Client: The target is HypC, a bacterial hydrogenase maturation factor. What is the site like?

Consultant: It is a patch of strands and loops, largely hydrophobic with a few polar side chains. All structures and binding effects here come from computation, so experiments might tell a different story.

Client: The target sequence is: MCLAIPGKIVEFEEKNGIRIGKVDFGGVTRQVFLDFVPEARVDDFVLVHVGFAISRLDEAEAERTYRALESMGVLDEEPGGGPGPEPDPTR

The starting design, an 89-residue minibinder, is: PSPAERARMRRRTLRRLRRTVREIHRMALEHAGIPPAPGAIPGEITEEELQDIHIRFAAHPGVSAAAKREMKRLVRRYLLLHLLLLMLA

Structure prediction before any mutation:
């Protein structure tokens, strides 16, 4: 069971009434259903749960959500439905 | 919220979640002929099964546009309730 994790849309396509996109979670990309955020476009941030984008986030919201998850240690675990913890390259 | 209040909210959310799952399974079977996964516990659904239903229901040629919209609504409701349940843990 995975917490909702923010990610950035890299690309998407639509097939048979399903919008599917690649979403980048800090260096790891996953396929995500985008049907519930029809307004979302490439470079937008989305909150992802159970492999579905459930809302669009602005950049500030995405940053706050990511930092909150990071502070809780959630991102240090193996990715189940979102990005795994990544070493900060600027450290 | 107090521990008792949080527990009440969690129980209510779980009941609503289970109801939503039963509706998803009912809709999947009645409109698209998709039975619940073998060995499924009533009112529970795995991530894989939810995703499979989402794909198959949307692509099903025999399912009306109205039923497709209702299934999407139910899937979205499941996702929000499931997230709320985790936040109340």
């Amino acid at each position: 069971m995975c917490l909702a994790i923010p990610g950035k849309i890299v690309e998407f396509e639509e097939k048979n009434g399903i919008r599917i996109g690649k979403v980048d979670f800090g260096g790891v990309t996953r396929q995500v259903f985008l049907d519930f955020v029809p307004e979302a476009r490439v470079d937008d941030f989305v909150l992802v749960h159970v492999g579905f984008a459930i809302s669009r986030l602005d950049e500030a919201e995405a940053e706050r959500t990511y930092r909150a998850l990071e502070s809780m240690g959630v991102l240090d675990e193996e990715p189940g439905g979102g990005p795994g913890p990544e070493p900060d390259p600027t450290r | 919220p107090s521990p008792a209040e949080r527990a009440r909210m969690r129980r209510r959310t779980l009941r609503r979640l289970r109801r939503t799952v039963r509706e998803i399974h009912r809709m999947a079977l009645e409109h698209a002929g998709i039975p619940p996964a073998p060995g499924a516990i009533p009112g529970e659904i795995t991530e894989e099964e939810l995703q499979d239903i989402h794909i198959r229901f949307a692509a099903h040629p025999g399912v009306s546009a109205a039923a497709k919209r209702e299934m999407k609504r139910l899937v979205r409701r499941y996702l929000l309730l499931h997230l709320l349940l985790l936040m109340l843990a």

Binder His82, on helix 3, touches target Met1 and hydrogen-bonds to target His49. What does His82→Arg do?

Consultant: Predicted affinity decreases. Arginine rests against target His49 without the hydrogen bond, the pose shifts, and binder Leu83 and Leu86 lose contacts. The longer side chain probably fits less well.

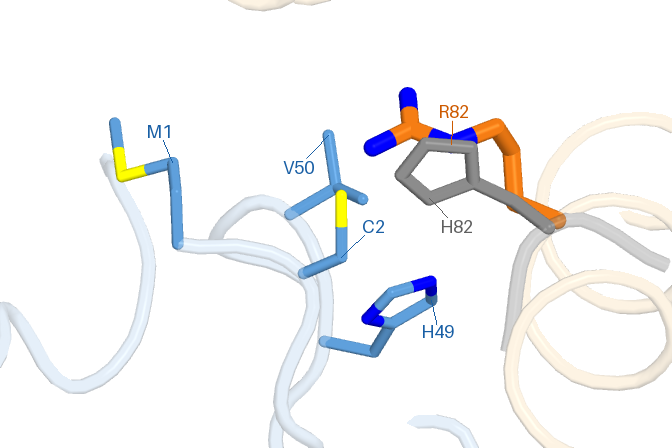
His82→Arg near target Met1 and His49, with the old side chain gray, the new one orange and target residues blue. Dashes in these pictures mark polar contacts in a single prediction; only those that persist from model to model count as bonds in the text.

Client: What about Thr46→Ser with His54→Phe? The loop threonine has no lasting contact, while the histidine, on helix 2, touches target Ile18, Phe33 and Phe52 and hydrogen-bonds to Asp35.

Consultant: This variant is predicted to bind better and becomes the running best, carrying both replacements forward. Phenylalanine keeps those neighbours without the hydrogen bond, and binder Lys72 trades target Phe36 for a salt bridge with Asp35. A nonpolar ring plausibly suits this aromatic patch, though the two replacements' effects are not separated.

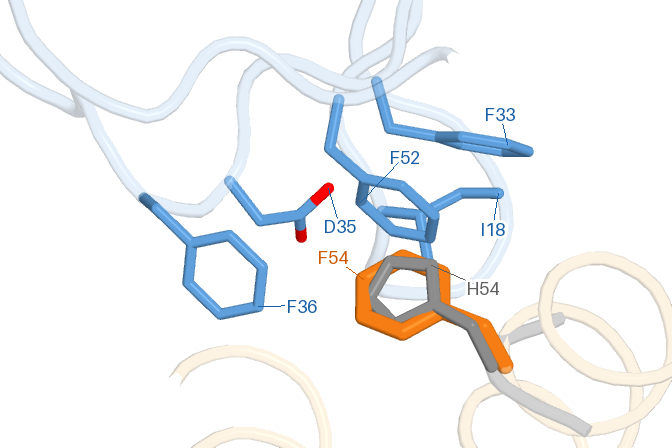
His54→Phe among target Ile18, Phe33, Asp35 and Phe52.

Client: And Gln51→Trp with Leu83→Gln? The glutamine touches target Phe33 and Phe52 and hydrogen-bonds to Val50's backbone; the leucine meets target Ala4 and His49.

Consultant: Computed binding is about level, so neither is kept. Tryptophan retains those contacts and adds target Pro83 and Gly84, while binder Gln83 only grazes the surface. A gain and a loss may cancel.

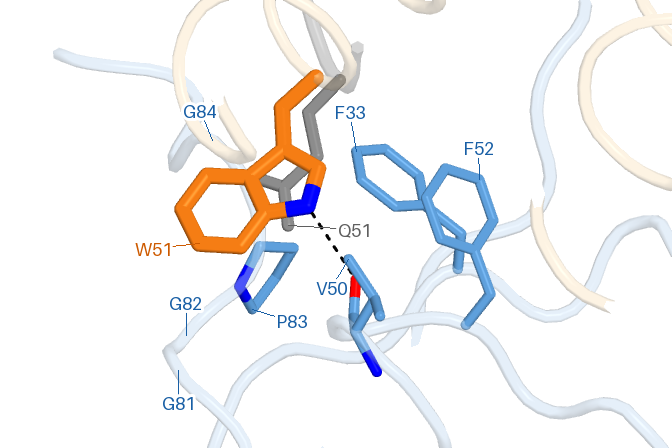
Gln51→Trp with target Phe33, Val50, Phe52, Pro83 and Gly84.

Client: Binder Phe54 sits against target Ile18, Phe33, Asp35 and Phe52. How does Phe54→Leu fare?

Consultant: It is a far poorer predicted binder. Leucine misses target Asp35, and binder Leu79 loses target Val50. Hydrophobicity alone seems insufficient; the broad ring probably fills the space better.

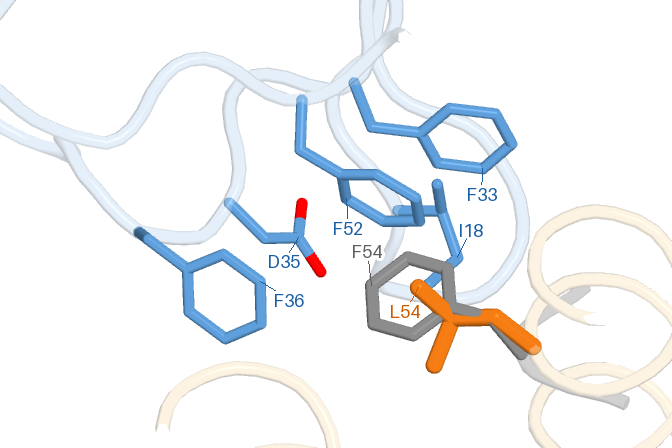
Phe54→Leu among target Ile18, Phe33, Asp35 and Phe52.

Client: Binder Arg76, on helix 3, leans on target Phe36. What happens with Arg76→Met?

Consultant: Computed binding goes down. Methionine adds target Ile54, but binder Phe54 loses target Ile18, and binder Lys72 loses its bonds to target Gly17 and Asp35. The new contact may draw the binder away from better ones.

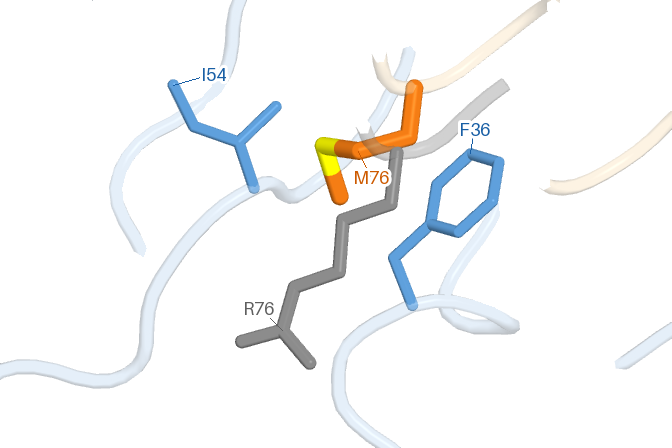
Arg76→Met beside target Phe36 and Ile54.

Client: What of Glu47→Leu with Arg76→Glu? The original residues touch target Val50 and Phe36, respectively.

Consultant: Predicted affinity is roughly unchanged, and the running best stands. Both contacts persist, though binder Leu79 loses target Val50. A positive charge at binder position 76 looks dispensable, unless the other replacement compensates.

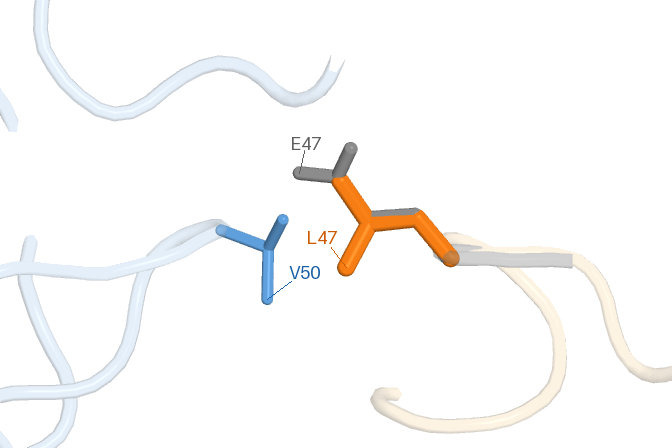
Glu47→Leu beside target Val50, with the old binder laid onto the new pose.

Client: Binder Lys72 hydrogen-bonds to the backbone of target Gly17 and pairs with target Asp35. What does Lys72→Gln do?

Consultant: The variant is predicted to bind worse. Glutamine touches target Phe36 and makes neither bond. Being neutral, it cannot form a salt bridge, which likely contributes.

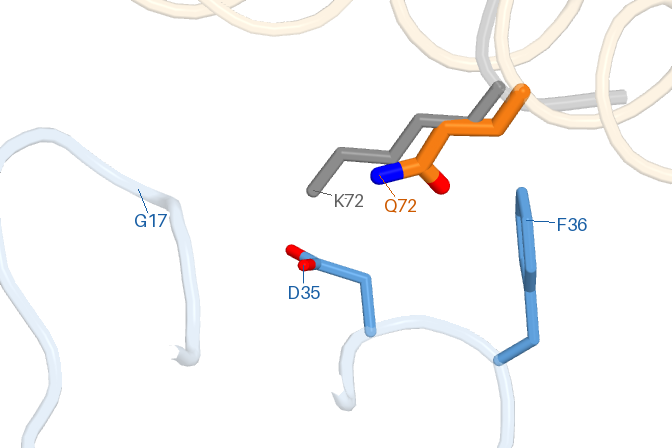
Lys72→Gln with target Gly17, Asp35 and Phe36.

Client: Binder Leu79, on helix 3, nestles among target Phe36, Val50, Phe52 and Ile54. And Leu79→Lys?

Consultant: Predicted affinity decreases. Lysine touches target His49 and Phe52 and bonds to Val50's backbone, while binder Gln51 loses that bond. Its contacts with target Phe36 and Ile54 are gone, suggesting that a charged tip avoids this hydrophobic hollow.

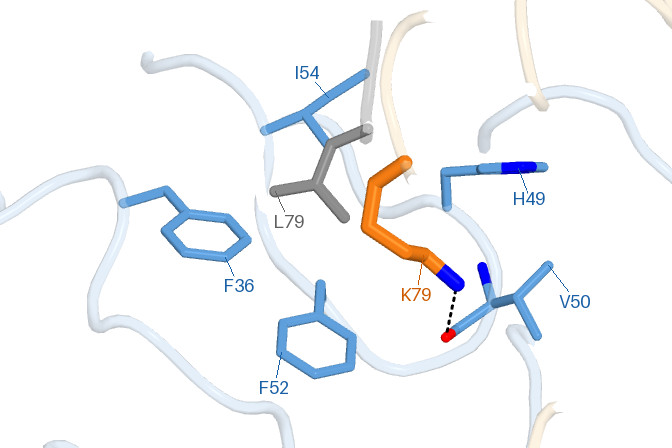
Leu79→Lys among target Phe36, His49, Val50, Phe52 and Ile54.

Client: Back at binder Arg76, against target Phe36, what about Arg76→Ile?

Consultant: It is a poorer predicted binder. Like methionine, isoleucine reaches target Ile54, while binder Phe54 loses target Ile18 and binder Lys72 loses target Gly17. Again, a hydrophobic gain here seems to disturb contacts elsewhere.

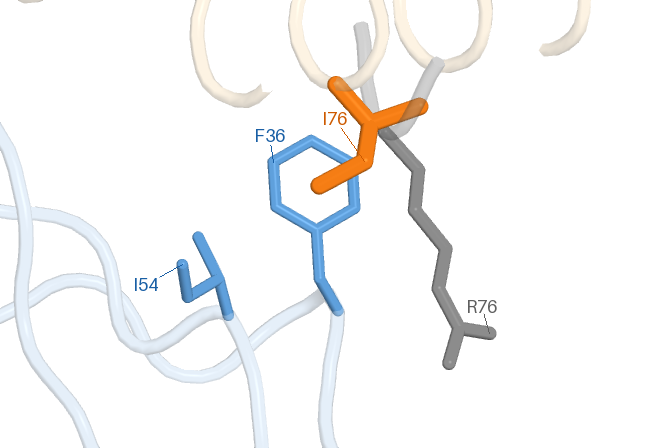
Arg76→Ile beside target Phe36 and Ile54.

Client: Consider Gln51→Pro with His82→Tyr. The glutamine engages target Phe33, Val50 and Phe52, and the histidine bonds to target His49.

Consultant: Computed binding goes down sharply, and no reliable placement emerges from which to read contacts. Proline probably disrupts helix 2, but the tyrosine may share the blame.

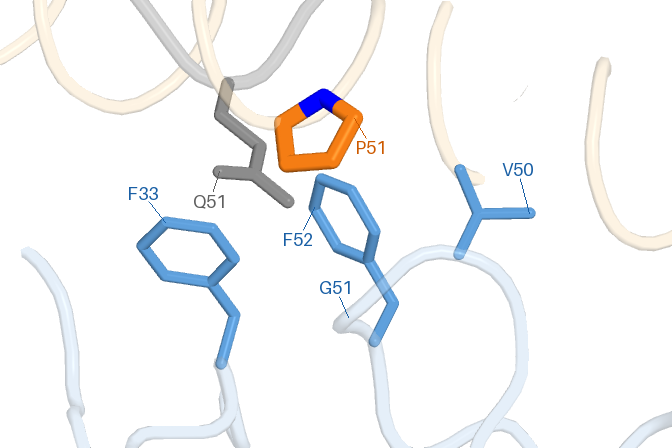
Gln51→Pro with target Phe33, Val50 and Phe52.

Client: What does Leu79→Pro do, where leucine meets target Phe36, Val50, Phe52 and Ile54?

Consultant: It is predicted to bind far worse, with no trustworthy bound arrangement. Proline lacks both leucine's reach and the backbone hydrogen a helix relies on, so it likely distorts helix 3.

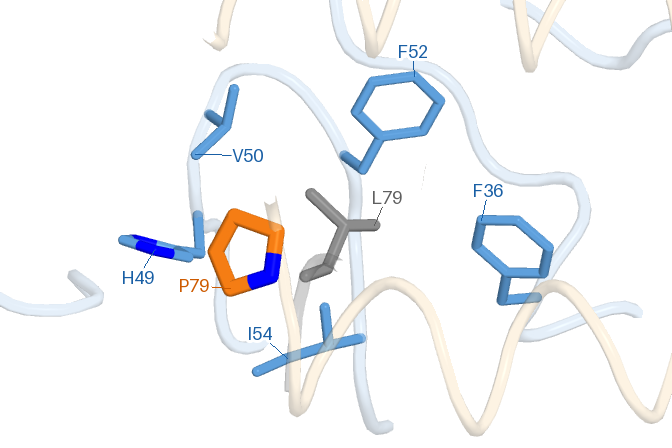
Leu79→Pro laid onto the earlier design's pose, near target Phe36, Val50, Phe52 and Ile54.

Client: And Arg76→Tyr with Leu79→Phe? Both original residues touch target Phe36, and the leucine also fills the adjoining hollow.

Consultant: Predicted affinity decreases greatly, and the binder's position becomes uncertain. Two bulky rings about a helical turn apart may crowd the interface, though neither can be singled out.

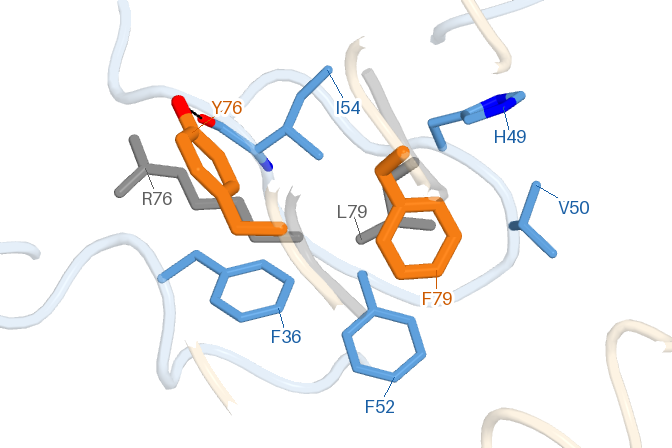
Leu79→Phe and Arg76→Tyr with target Phe36, Val50, Phe52 and Ile54.

Client: How about Phe54→Tyr with Leu79→Arg? The phenylalanine covers the patch around target Phe33, and the leucine the hollow by target Phe36 and Ile54.

Consultant: This is a much poorer predicted binder. Tyrosine keeps most ring contacts and hydrogen-bonds to target Asp35. Arginine bonds to target Val50's backbone but leaves Phe36 and Ile54. That echoes lysine and suggests the charge is costly, though tyrosine's share is unknown.

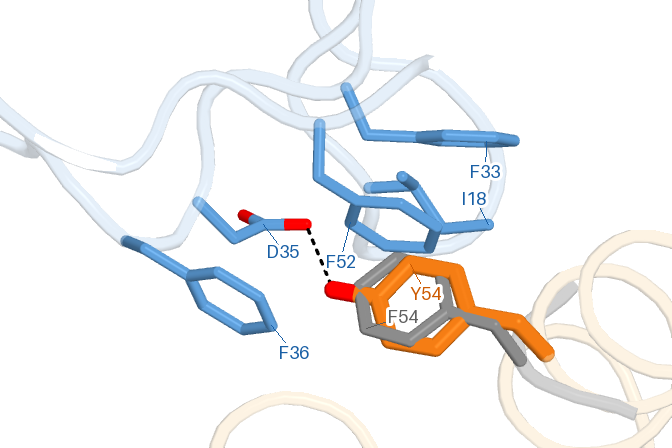
Phe54→Tyr among target Ile18, Phe33, Asp35 and Phe52.

Client: What follows from Lys72→Leu, given the lysine's bonds to target Gly17 and Asp35?

Consultant: Computed binding goes down. Leucine settles on target Phe36, and binder Phe54 loses target Ile18. Nonpolar contact apparently cannot repay the lost polar bonds.

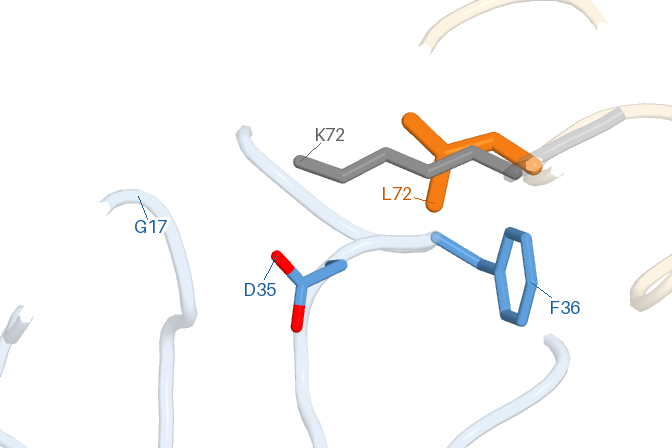
Lys72→Leu with target Gly17, Asp35 and Phe36.

Client: And Lys72→Arg, starting from those same bonds?

Consultant: It is predicted to bind worse. Arginine keeps the salt bridge and bonds to target Asp35's backbone, but loses target Gly17. Lysine's geometry seems to matter along with its charge.

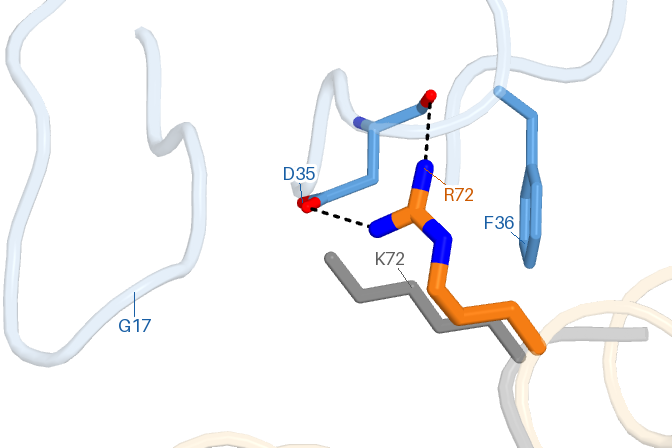
Lys72→Arg with target Gly17, Asp35 and Phe36.

Client: Binder Gln51 lies against target Phe33 and Phe52 and bonds to Val50's backbone. What does Gln51→His do?

Consultant: Predicted affinity increases, and this variant becomes the running best. Histidine makes the same contacts, so they do not explain the gain. Perhaps its flat, less flexible side chain suits the neighbouring aromatic rings.

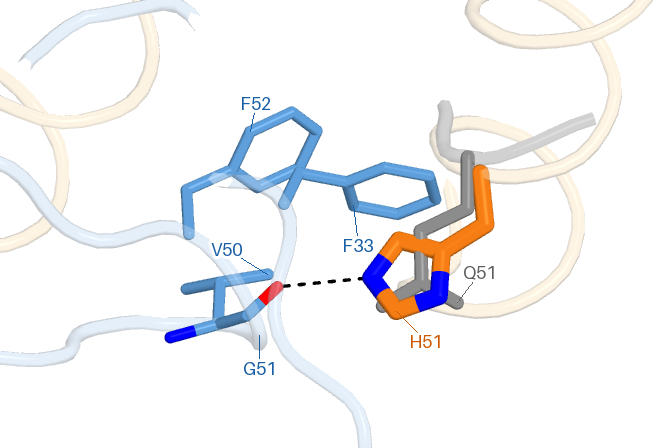
Gln51→His with target Phe33, Val50 and Phe52.

Client: Binder Tyr78, on helix 3, has no persistent target contact. What about Tyr78→Phe?

Consultant: Computed binding stays about the same, and the replacement is not kept. Phenylalanine also stays clear of the target, so the hydroxyl probably matters little.

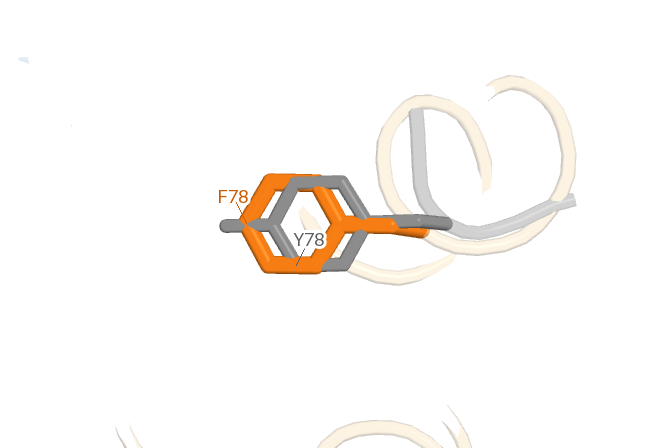
Tyr78→Phe, with no target residue close enough to draw.

Client: And Glu23→Arg, on helix 1, where the glutamate does not engage the target?

Consultant: Predicted affinity is essentially unchanged, so the running best stands. Arginine finds no partner either, and the charge reversal is presumably too remote to matter.

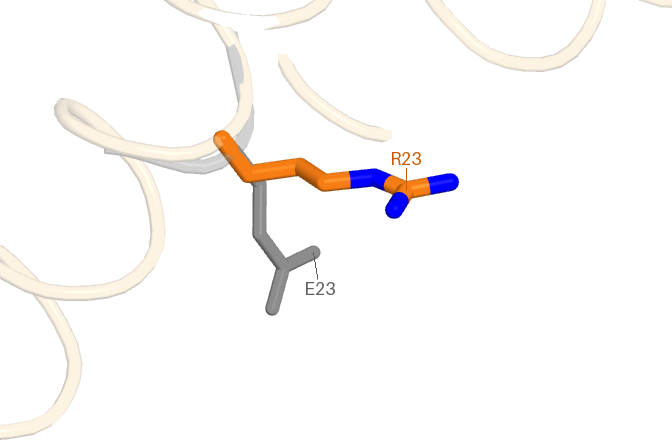
Glu23→Arg, with no target residue in range.

Client: Which design is best overall?

Consultant: The one carrying Thr46→Ser, His54→Phe and Gln51→His. It is predicted to bind far better than the start, with a confidently modelled interface. Its sequence is: PSPAERARMRRRTLRRLRRTVREIHRMALEHAGIPPAPGAIPGEISEEELHDIFIRFAAHPGVSAAAKREMKRLVRRYLLLHLLLLMLA

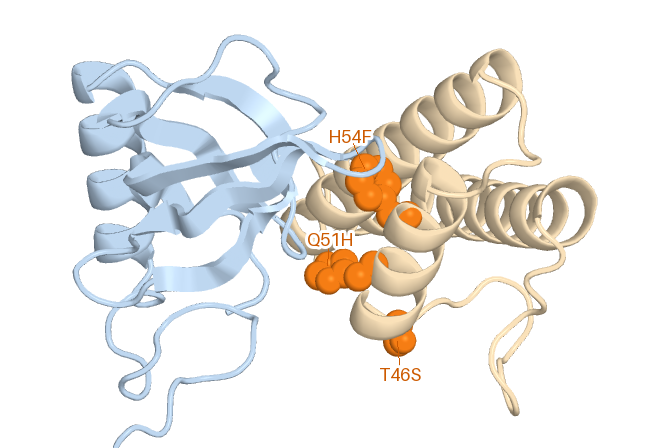
The final complex, with the target pale blue, the binder pale orange and side chains changed from the start as orange spheres.

Client: What does this target want from a binder?

Consultant: The predictions favor two helices covering target Phe33, Phe36 and Phe52. On binder helix 2, they favor phenylalanine's ring at 54 and histidine at 51, which combines aromatic contact with a hydrogen bond to the target backbone. On binder helix 3, they favor leucine at 79 for the hydrophobic hollow, lysine at 72 to link target Gly17 and Asp35, and histidine at 82 to bond with target His49. Binder position 76 seems best left polar.

They disfavor a smaller aliphatic side chain at binder position 54, positive charge at 79, and hydrophobic replacements that add a contact at the expense of the lysine's bonds. Proline in the interface helices and paired bulky rings at 76 and 79 also look best avoided.